Researcher: The target is the DUF6881 domain-containing protein from Naumannella halotolerans: MAKANHYIRVRWIHEYEELPVELYSELDSQGWELRKVEVFAGGRSQAADAYGGAGDTRLGGEPVLPIDEIALDPQFKPEFVDRREFEDAWRCARRSVARWAS

The starting antibody Fv, numbered sequentially along each chain, is: VH: QVQLVQSGAEVKKPGASVKVSCKASGYNVYRLLLHWVRQAPGQRLEWMGWIILGSAVEKYSQKFQGRVTITRDTSASTAYMELSSLRSEDTAVYYCAGEDLEYFYKRAKLYWGQGTLVTVSS VL: DIQMTQSPSTLSASVGDRVTITCRASQSVIRRLAWYQQKPGKAPKLLIYDAKSLQSGVPSRFSGSGSGTEFTLTISSLQPDDFATYYCQQGLGLTLTFGQGTKVEIK

Folding the sequences together gives this model.
Amino acid sequence: MAKANHYIRVRWIHEYEELPVELYSELDSQGWELRKVEVFAGGRSQAADAYGGAGDTRLGGEPVLPIDEIALDPQFKPEFVDRREFEDAWRCARRSVARWAS
Amino acid sequence: QVQLVQSGAEVKKPGASVKVSCKASGYNVYRLLLHWVRQAPGQRLEWMGWIILGSAVEKYSQKFQGRVTITRDTSASTAYMELSSLRSEDTAVYYCAGEDLEYFYKRAKLYWGQGTLVTVSS
Amino acid sequence: DIQMTQSPSTLSASVGDRVTITCRASQSVIRRLAWYQQKPGKAPKLLIYDAKSLQSGVPSRFSGSGSGTEFTLTISSLQPDDFATYYCQQGLGLTLTFGQGTKVEIK
Repeated sequence: MAKANHYIRVRWIHEYEELPVELYSELDSQGWELRKVEVFAGGRSQAADAYGGAGDTRLGGEPVLPIDEIALDPQFKPEFVDRREFEDAWRCARRSVARWAS
Repeated sequence: QVQLVQSGAEVKKPGASVKVSCKASGYNVYRLLLHWVRQAPGQRLEWMGWIILGSAVEKYSQKFQGRVTITRDTSASTAYMELSSLRSEDTAVYYCAGEDLEYFYKRAKLYWGQGTLVTVSS
Repeated sequence: DIQMTQSPSTLSASVGDRVTITCRASQSVIRRLAWYQQKPGKAPKLLIYDAKSLQSGVPSRFSGSGSGTEFTLTISSLQPDDFATYYCQQGLGLTLTFGQGTKVEIK
């Protein structure tokens, strides 16, 4: 029996402007990323899926750890989010690229 | 998986500089955090700094701040480590070691280059 | 900086022996600890990551344990290929620190 996909948001605490400060992931029951949104300082965001991604944003090559294991490292603040929150971030990242290119 | 290939051995005189290259190949090398680590004869492995190939974000070990410069060429998937004002104590094997940036909320695994011997002698 | 201390520095053993190497961190590294094998003139080879996860292709006689500040690498039955130097490495945050190494020699 396959379990439903689940969604996480990870805040990444660091001081590098060029790295994402927040990551949204759609995960399958095995922890593989299906879609990802990276949010950078200043609000820019980039999306990725199985077909590629904007900029250097790409899906991970290994399963994401369980949320409580991610939380052991204090630079990461993970939490579960619902699909609606993920979809909002996803649509924003996809519109943002197209809109700001004009 | 990721493979890292380094430039060949170098012989330098005190006061000179050396620039070692590390070419990465494999899936998604833009998200590779690439460390430079050295090992002097009989000594432990010593971290020097890192760069992220895709974004050129860099950090240096406090010991090497001011003498080491880490750069990259994204189109060639290559990082460079330049160490200036060389002394005989800088004789070591210099390694590049990469980890997938996505592993920050997964546990890190390092991919190692073959090493580059730098000999500093008069 | 986090300091990593291994013991013993040198260990003499025979083929078939059970070998145990310890690594102590000056402060908690949670589970961000790896074990490497290094032979002369070669780059370090990853054996164990996340304190106890076996790297693909590494024989099952290698195992790791521990968390926080104290970690152990065990070789259940030493083989001729296992005479080498072993290092622990912490990777909490984005920096790396290595232990001083443990040389496993033939008795």

Modeller: All structures and binding outcomes here are computed predictions, so experiments might show something different.

Researcher: The first round makes heavy G54L and L101D. Gly54 grazes target Asp56, and Leu101 rests against target Trp12 and Leu19. Is binding tightened or loosened?

Modeller: Loosened, by the prediction. Leu54 meets Asp56, but Asp101 finds no steady partner. A charge probably suits that hydrophobic patch poorly. The starting design stays the reference.

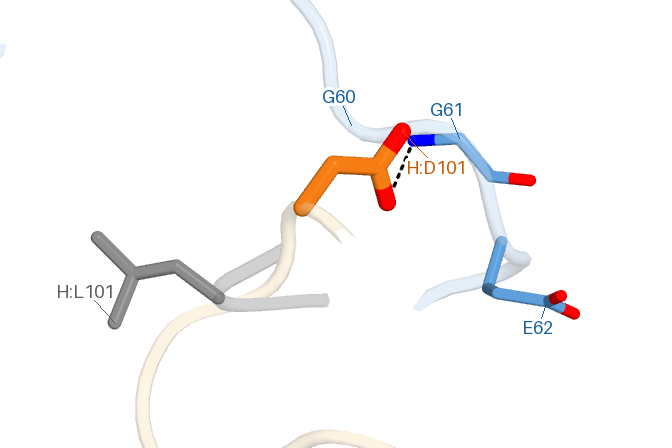
Heavy L101D near target Gly60, Gly61 and Glu62, with the old binder overlaid on the new pose (old side chain gray, new orange, target blue). Throughout, dashed lines are the polar contacts of just the one model drawn; a bond that most other predictions lack is treated as absent in the text.

Researcher: Do heavy Y30R and E102D improve binding? Tyr30 brushes target Asp56; Glu102 pairs with target Lys36, touches Gly60 and lies near Glu38.

Modeller: Yes, predicted binding goes up, and both mutations enter the reference. Arg30 forms a salt bridge with Asp56, while Asp102 keeps the one with Lys36. The added charge pair may explain the gain, though neither mutation is isolated.

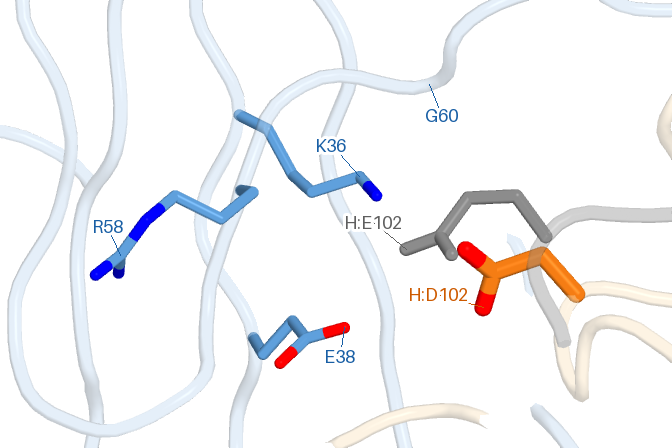
Heavy E102D with target Lys36, Glu38, Arg58 and Gly60.

Researcher: Classify the effect of heavy N28Y and Y105V on binding. Asn28 touches target Arg58; Tyr105 hydrogen-bonds to target Glu33 and Lys36 and contacts Gly60, Glu62 and Val64.

Modeller: About unchanged in the model, so neither is kept. Tyr28 still touches Arg58, and Val105 retains only Glu62. New contacts from heavy Asp102 and Phe104 may compensate.

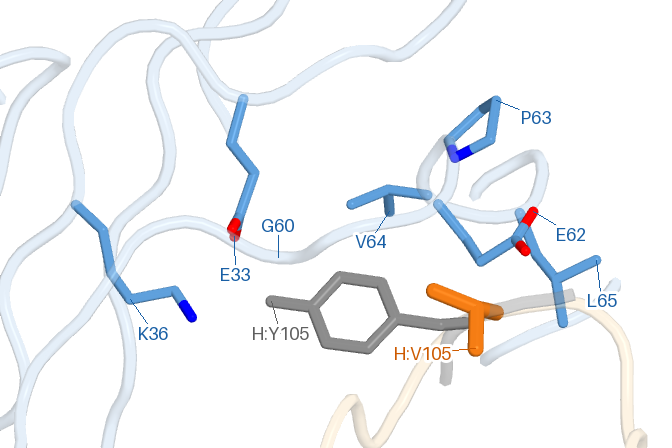
Heavy Y105V with target Glu33, Lys36, Glu62 and Val64.

Researcher: Where does heavy N28L with F104N stand? Asn28 touches target Arg58; Phe104 nestles among target Leu23, Val64, Ile70 and Phe76, with a backbone hydrogen bond to Leu65.

Modeller: Predicted behind the reference. Leu28 only skims Arg58, Asn104 only skims Phe76, and heavy Asp102 loses its salt bridge. A small polar amide is probably a poor fit among those nonpolar residues.

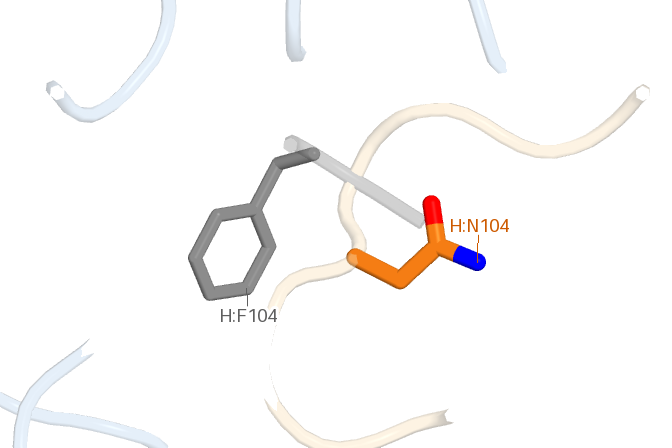
Heavy F104N, with the old binder overlaid on the new pose.

Researcher: Heavy N28A and R107T replace the asparagine against target Arg58 and an arginine just reaching target Glu62. Tighter or looser?

Modeller: Looser, as modelled. Neither replacement holds a steady contact, heavy Tyr27 loses its hydrogen bond to the target's Leu59 backbone, and heavy Asp102 loses its salt bridge. Those losses plausibly add up.

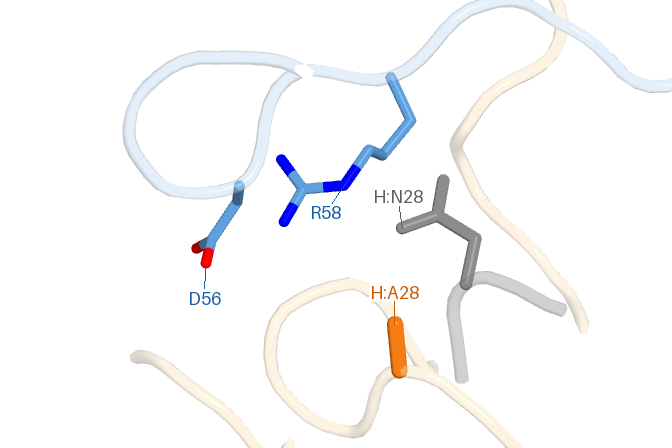
Heavy N28A with target Asp56 and Arg58.

Researcher: Do heavy Y27Q, R30H and R31K help? Tyr27 bonds to the target's Leu59 backbone, while Arg30 and Arg31 pair with target Asp56 and Glu38, respectively.

Modeller: No, predicted binding is worse. Lys31 preserves its salt bridge, but His30 merely touches Asp56 and Gln27 disengages. Losing those polar links is the likely cost.

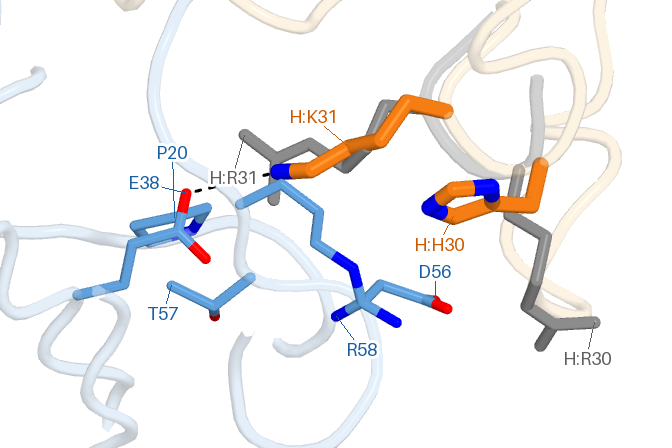
Heavy R31K and R30H with target Glu38, Asp56 and Arg58.

Researcher: How would you classify heavy K106R with light L94F? Lys106 lies against target Leu65, and Leu94 against target Tyr16.

Modeller: Computed binding is increased, and both join the reference. Arg106 pairs with target Glu33 and bonds to the Glu62 backbone. Phe94 spreads over target Trp12, Tyr16 and Leu19. Arginine's extra hydrogen-bond donors and the broad aromatic ring could each contribute.

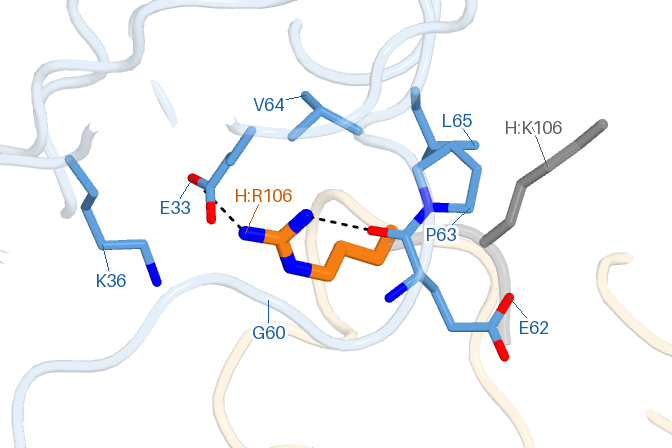
Heavy K106R with target Glu33, Lys36, Glu62, Val64 and Leu65.

Researcher: Where do heavy R31S and V57N leave the design? Arg31 pairs with target Glu38 and touches Asp56; Val57 contacts target Tyr16 and Glu18.

Modeller: Far behind the reference in predicted binding. Ser31 has no lasting contact, and Asn57 keeps only Glu18. Giving up both a charge pair and nonpolar packing probably explains it.

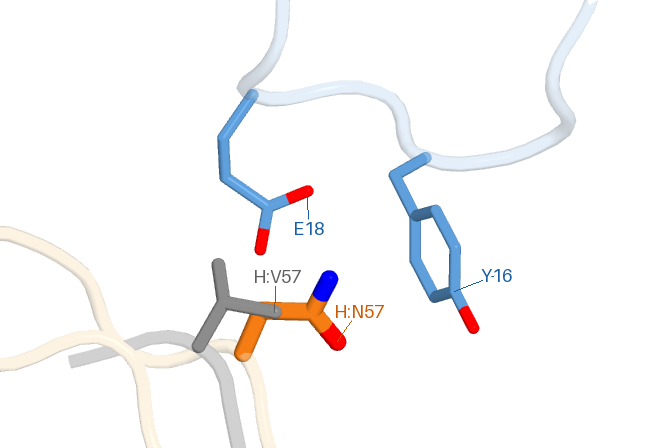
Heavy V57N with target Tyr16 and Glu18.

Researcher: With heavy G54K and light L92I, does binding tighten or loosen? Gly54 hardly reaches target Asp56, and Leu92 grazes target Asp73.

Modeller: It is predicted to loosen greatly. Ile92 meets Asp73 and Lys54 pairs with Asp56, but heavy Arg30 loses that salt bridge and sits near positively charged target Arg58. The lysine may compete for an acid that already has a partner.

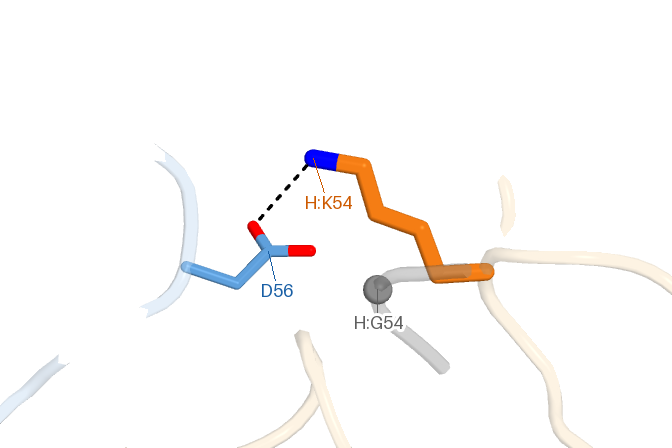
Heavy G54K with target Asp56.

Researcher: Does heavy F104P with light I30V and L92Y bind better? Phe104 now contacts target Trp12 and Phe76, Ile30 contacts target Leu72 and Asp73, and Leu92 brushes Asp73.

Modeller: Yes, modelled binding rises, and the reference takes all three. Pro104 keeps both aromatic partners, Val30 keeps Leu72, and Tyr92 covers target Asp73 and Pro74. Backbone hydrogen bonds appear elsewhere, although heavy Asp102 loses its salt bridge. Proline may stiffen the loop while tyrosine adds surface, but their shares cannot be separated.

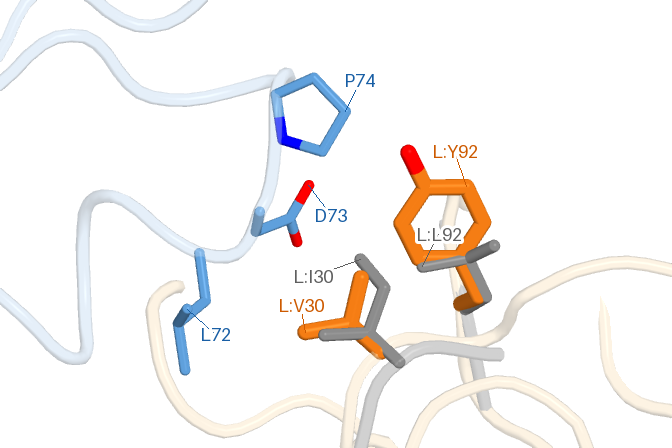
Light I30V and L92Y with target Leu72, Asp73 and Pro74.

Researcher: Classify heavy N28A, D102N and R106K. Asn28 bonds to the target's Asp56 backbone and touches Arg58, Asp102 has a backbone hydrogen bond with target Lys36, and Arg106 now pairs with target Glu62.

Modeller: Predicted binding is essentially unchanged, so the reference stands. Ala28 touches Arg58, and Asn102 keeps the backbone bond, which needs no charge. Lys106 loses steady contact; the contacts don't explain why that costs so little.

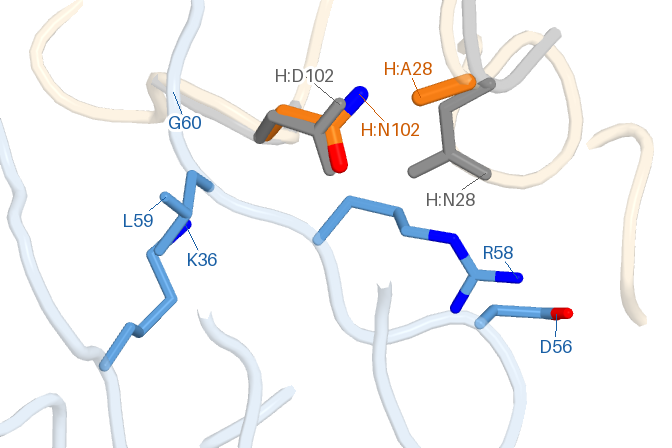
Heavy D102N and N28A with target Lys36, Asp56 and Arg58.

Researcher: Where does heavy S55F, Y103G and Y105L place? Ser55 touches target Glu18. Tyr103 lies along target Glu62 to Leu65, bonding to their backbone, and Tyr105 contacts target Val10, Val64, Ile70 and Phe76.

Modeller: Behind the reference, as computed. Phe55 keeps Glu18, but Gly103 makes only glancing contacts and Leu105 reaches just target Gly60 and Val64. Removing both rings probably leaves this surface poorly covered.

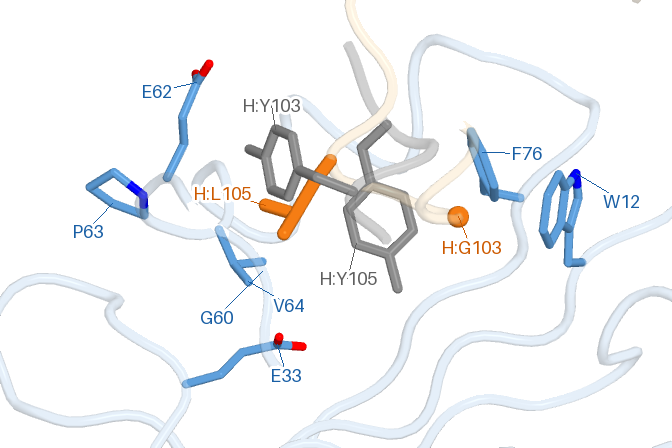
Heavy Y105L and Y103G with target Trp12, Gly60, Val64 and Phe76.

Researcher: Heavy Y103N and K109R change that same Tyr103 and a lysine skimming target Glu62. Tightened or loosened?

Modeller: Seemingly neither, in the prediction, so neither is kept. Asn103 bonds to the Glu62 backbone and Arg109 pairs with its side chain, perhaps offsetting the lost ring.

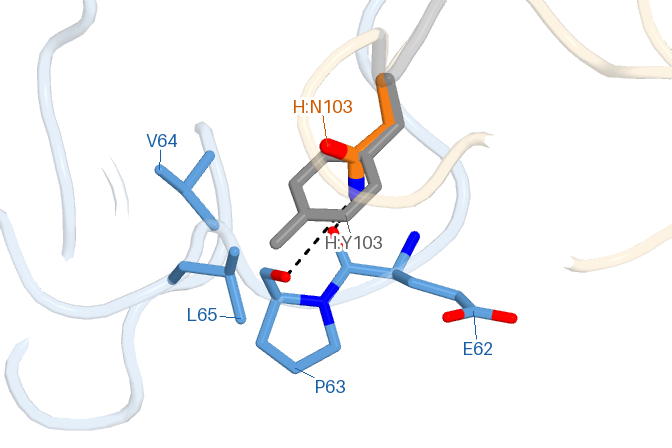
Heavy Y103N with target Glu62, Pro63, Val64 and Leu65.

Researcher: Do heavy S55P and D102N strengthen binding? Ser55 touches target Glu18, and Asp102 has its backbone bond with target Lys36.

Modeller: No, expected binding stays about the same, and the reference holds. Both contacts survive, suggesting that neither depends on the original side chain.

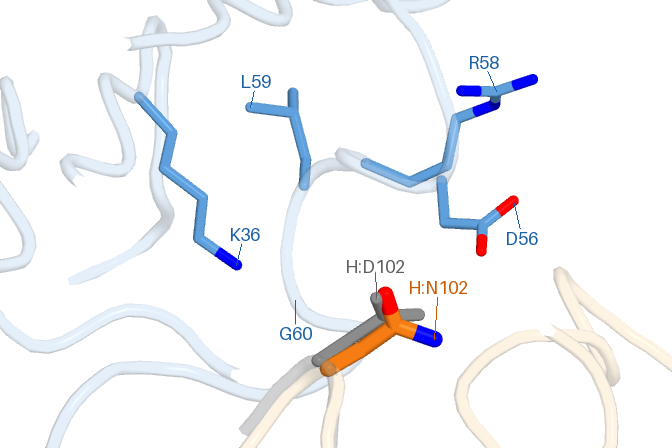
Heavy D102N with target Lys36, Arg58 and Gly60.

Researcher: Classify heavy R31H with light G93T. Arg31 pairs with target Glu38 and touches Asp56; Gly93 grazes target Gln75.

Modeller: Predicted binding is sharply decreased. His31 bonds to the Asp56 backbone but loses Glu38, and Thr93 has no steady partner. Histidine, being mostly neutral, probably cannot replace arginine here, though threonine may also hurt.

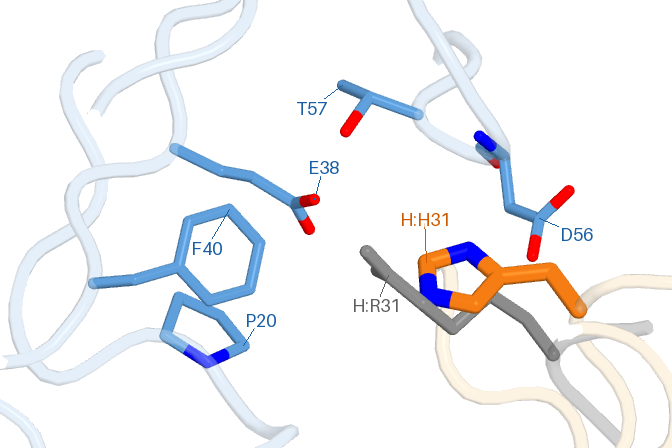
Heavy R31H with target Pro20, Glu38, Phe40 and Asp56.

Researcher: Where does heavy G54K with light Y92I stand? Gly54 brushes target Asp56, and Tyr92 covers target Asp73 and Pro74.

Modeller: Far behind the reference, by prediction. Ile92 loses Pro74. Lys54 pairs with Asp56, but heavy Arg30 again nears target Arg58, while heavy Tyr27 and Asn28 lose contacts. Lysine may disturb that loop, though both of its rounds also include Ile92.

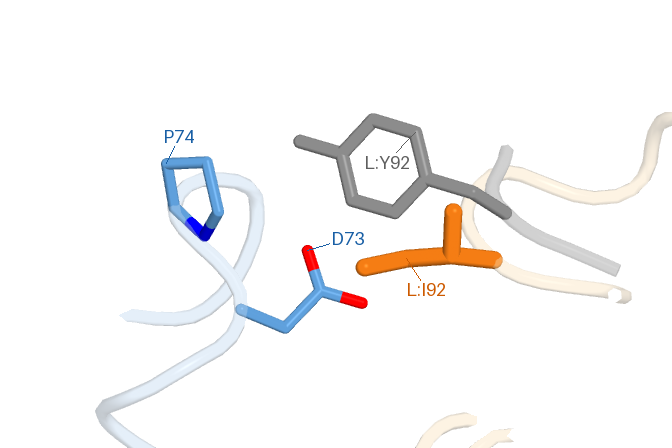
Light Y92I with target Asp73 and Pro74.

Researcher: Do heavy Y103R and K109T with light F94Y improve binding? Tyr103 lines target Glu62 to Leu65, Lys109 skims Glu62, and Phe94 contacts target Trp12, His14, Tyr16 and Leu19.

Modeller: No, modelled binding is far worse. Arg103 pairs with Glu62 but loses the backbone bonds, Thr109 has no stable contact, and Tyr94 keeps only Trp12. Its added hydroxyl may suit that patch poorly, compounding the heavy-chain losses.

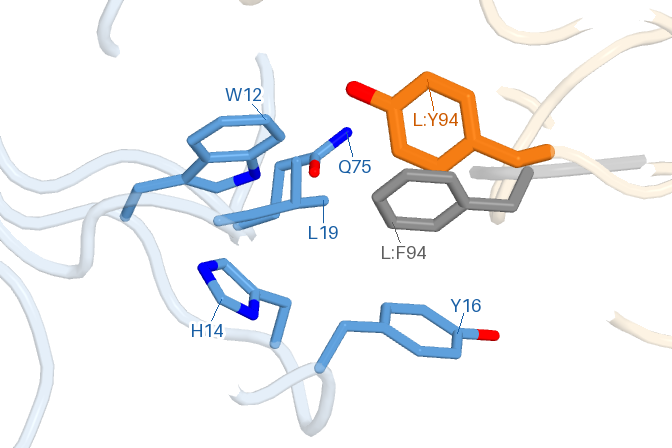
Light F94Y with target Trp12, His14, Tyr16 and Leu19.

Researcher: Which design is best overall?

Modeller: The one carrying heavy Y30R, E102D, F104P and K106R with light I30V, L92Y and L94F. It is predicted to bind far better than the start, with a confidently modelled interface: VH: QVQLVQSGAEVKKPGASVKVSCKASGYNVRRLLLHWVRQAPGQRLEWMGWIILGSAVEKYSQKFQGRVTITRDTSASTAYMELSSLRSEDTAVYYCAGEDLDYPYRRAKLYWGQGTLVTVSS VL: DIQMTQSPSTLSASVGDRVTITCRASQSVVRRLAWYQQKPGKAPKLLIYDAKSLQSGVPSRFSGSGSGTEFTLTISSLQPDDFATYYCQQGYGFTLTFGQGTKVEIK

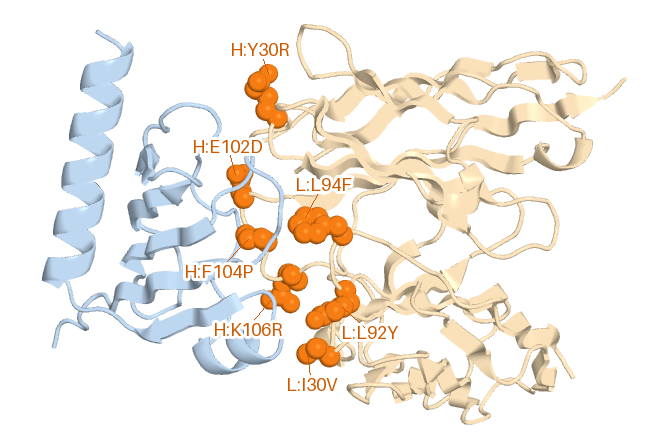
The final complex, with the target pale blue, the binder pale orange and side chains that differ from the start as orange spheres.

Researcher: What does this target want from a binder?

Modeller: The mutations come in groups, so single-position preferences are inferences. The predictions favor arginines at heavy 30 and 31, facing target Asp56 and Glu38, with heavy Tyr27 bonding to nearby backbone. They favor nonpolar cover around target Trp12, Tyr16, Leu19 and Phe76, supplied by heavy Val57, Leu101, Pro104 and Tyr105 and light Phe94. Heavy Tyr103 and light Tyr92 extend the packing along target loops, although heavy 103 and 105 can tolerate smaller residues when other contacts appear. Heavy 55 and 102 also seem accommodating.

The predictions argue against aspartate at heavy 101, asparagine at heavy 104, tyrosine at light 94, and replacing heavy Arg31 or Gly54. A new salt bridge seems a poor bargain when it disrupts the contacts around it.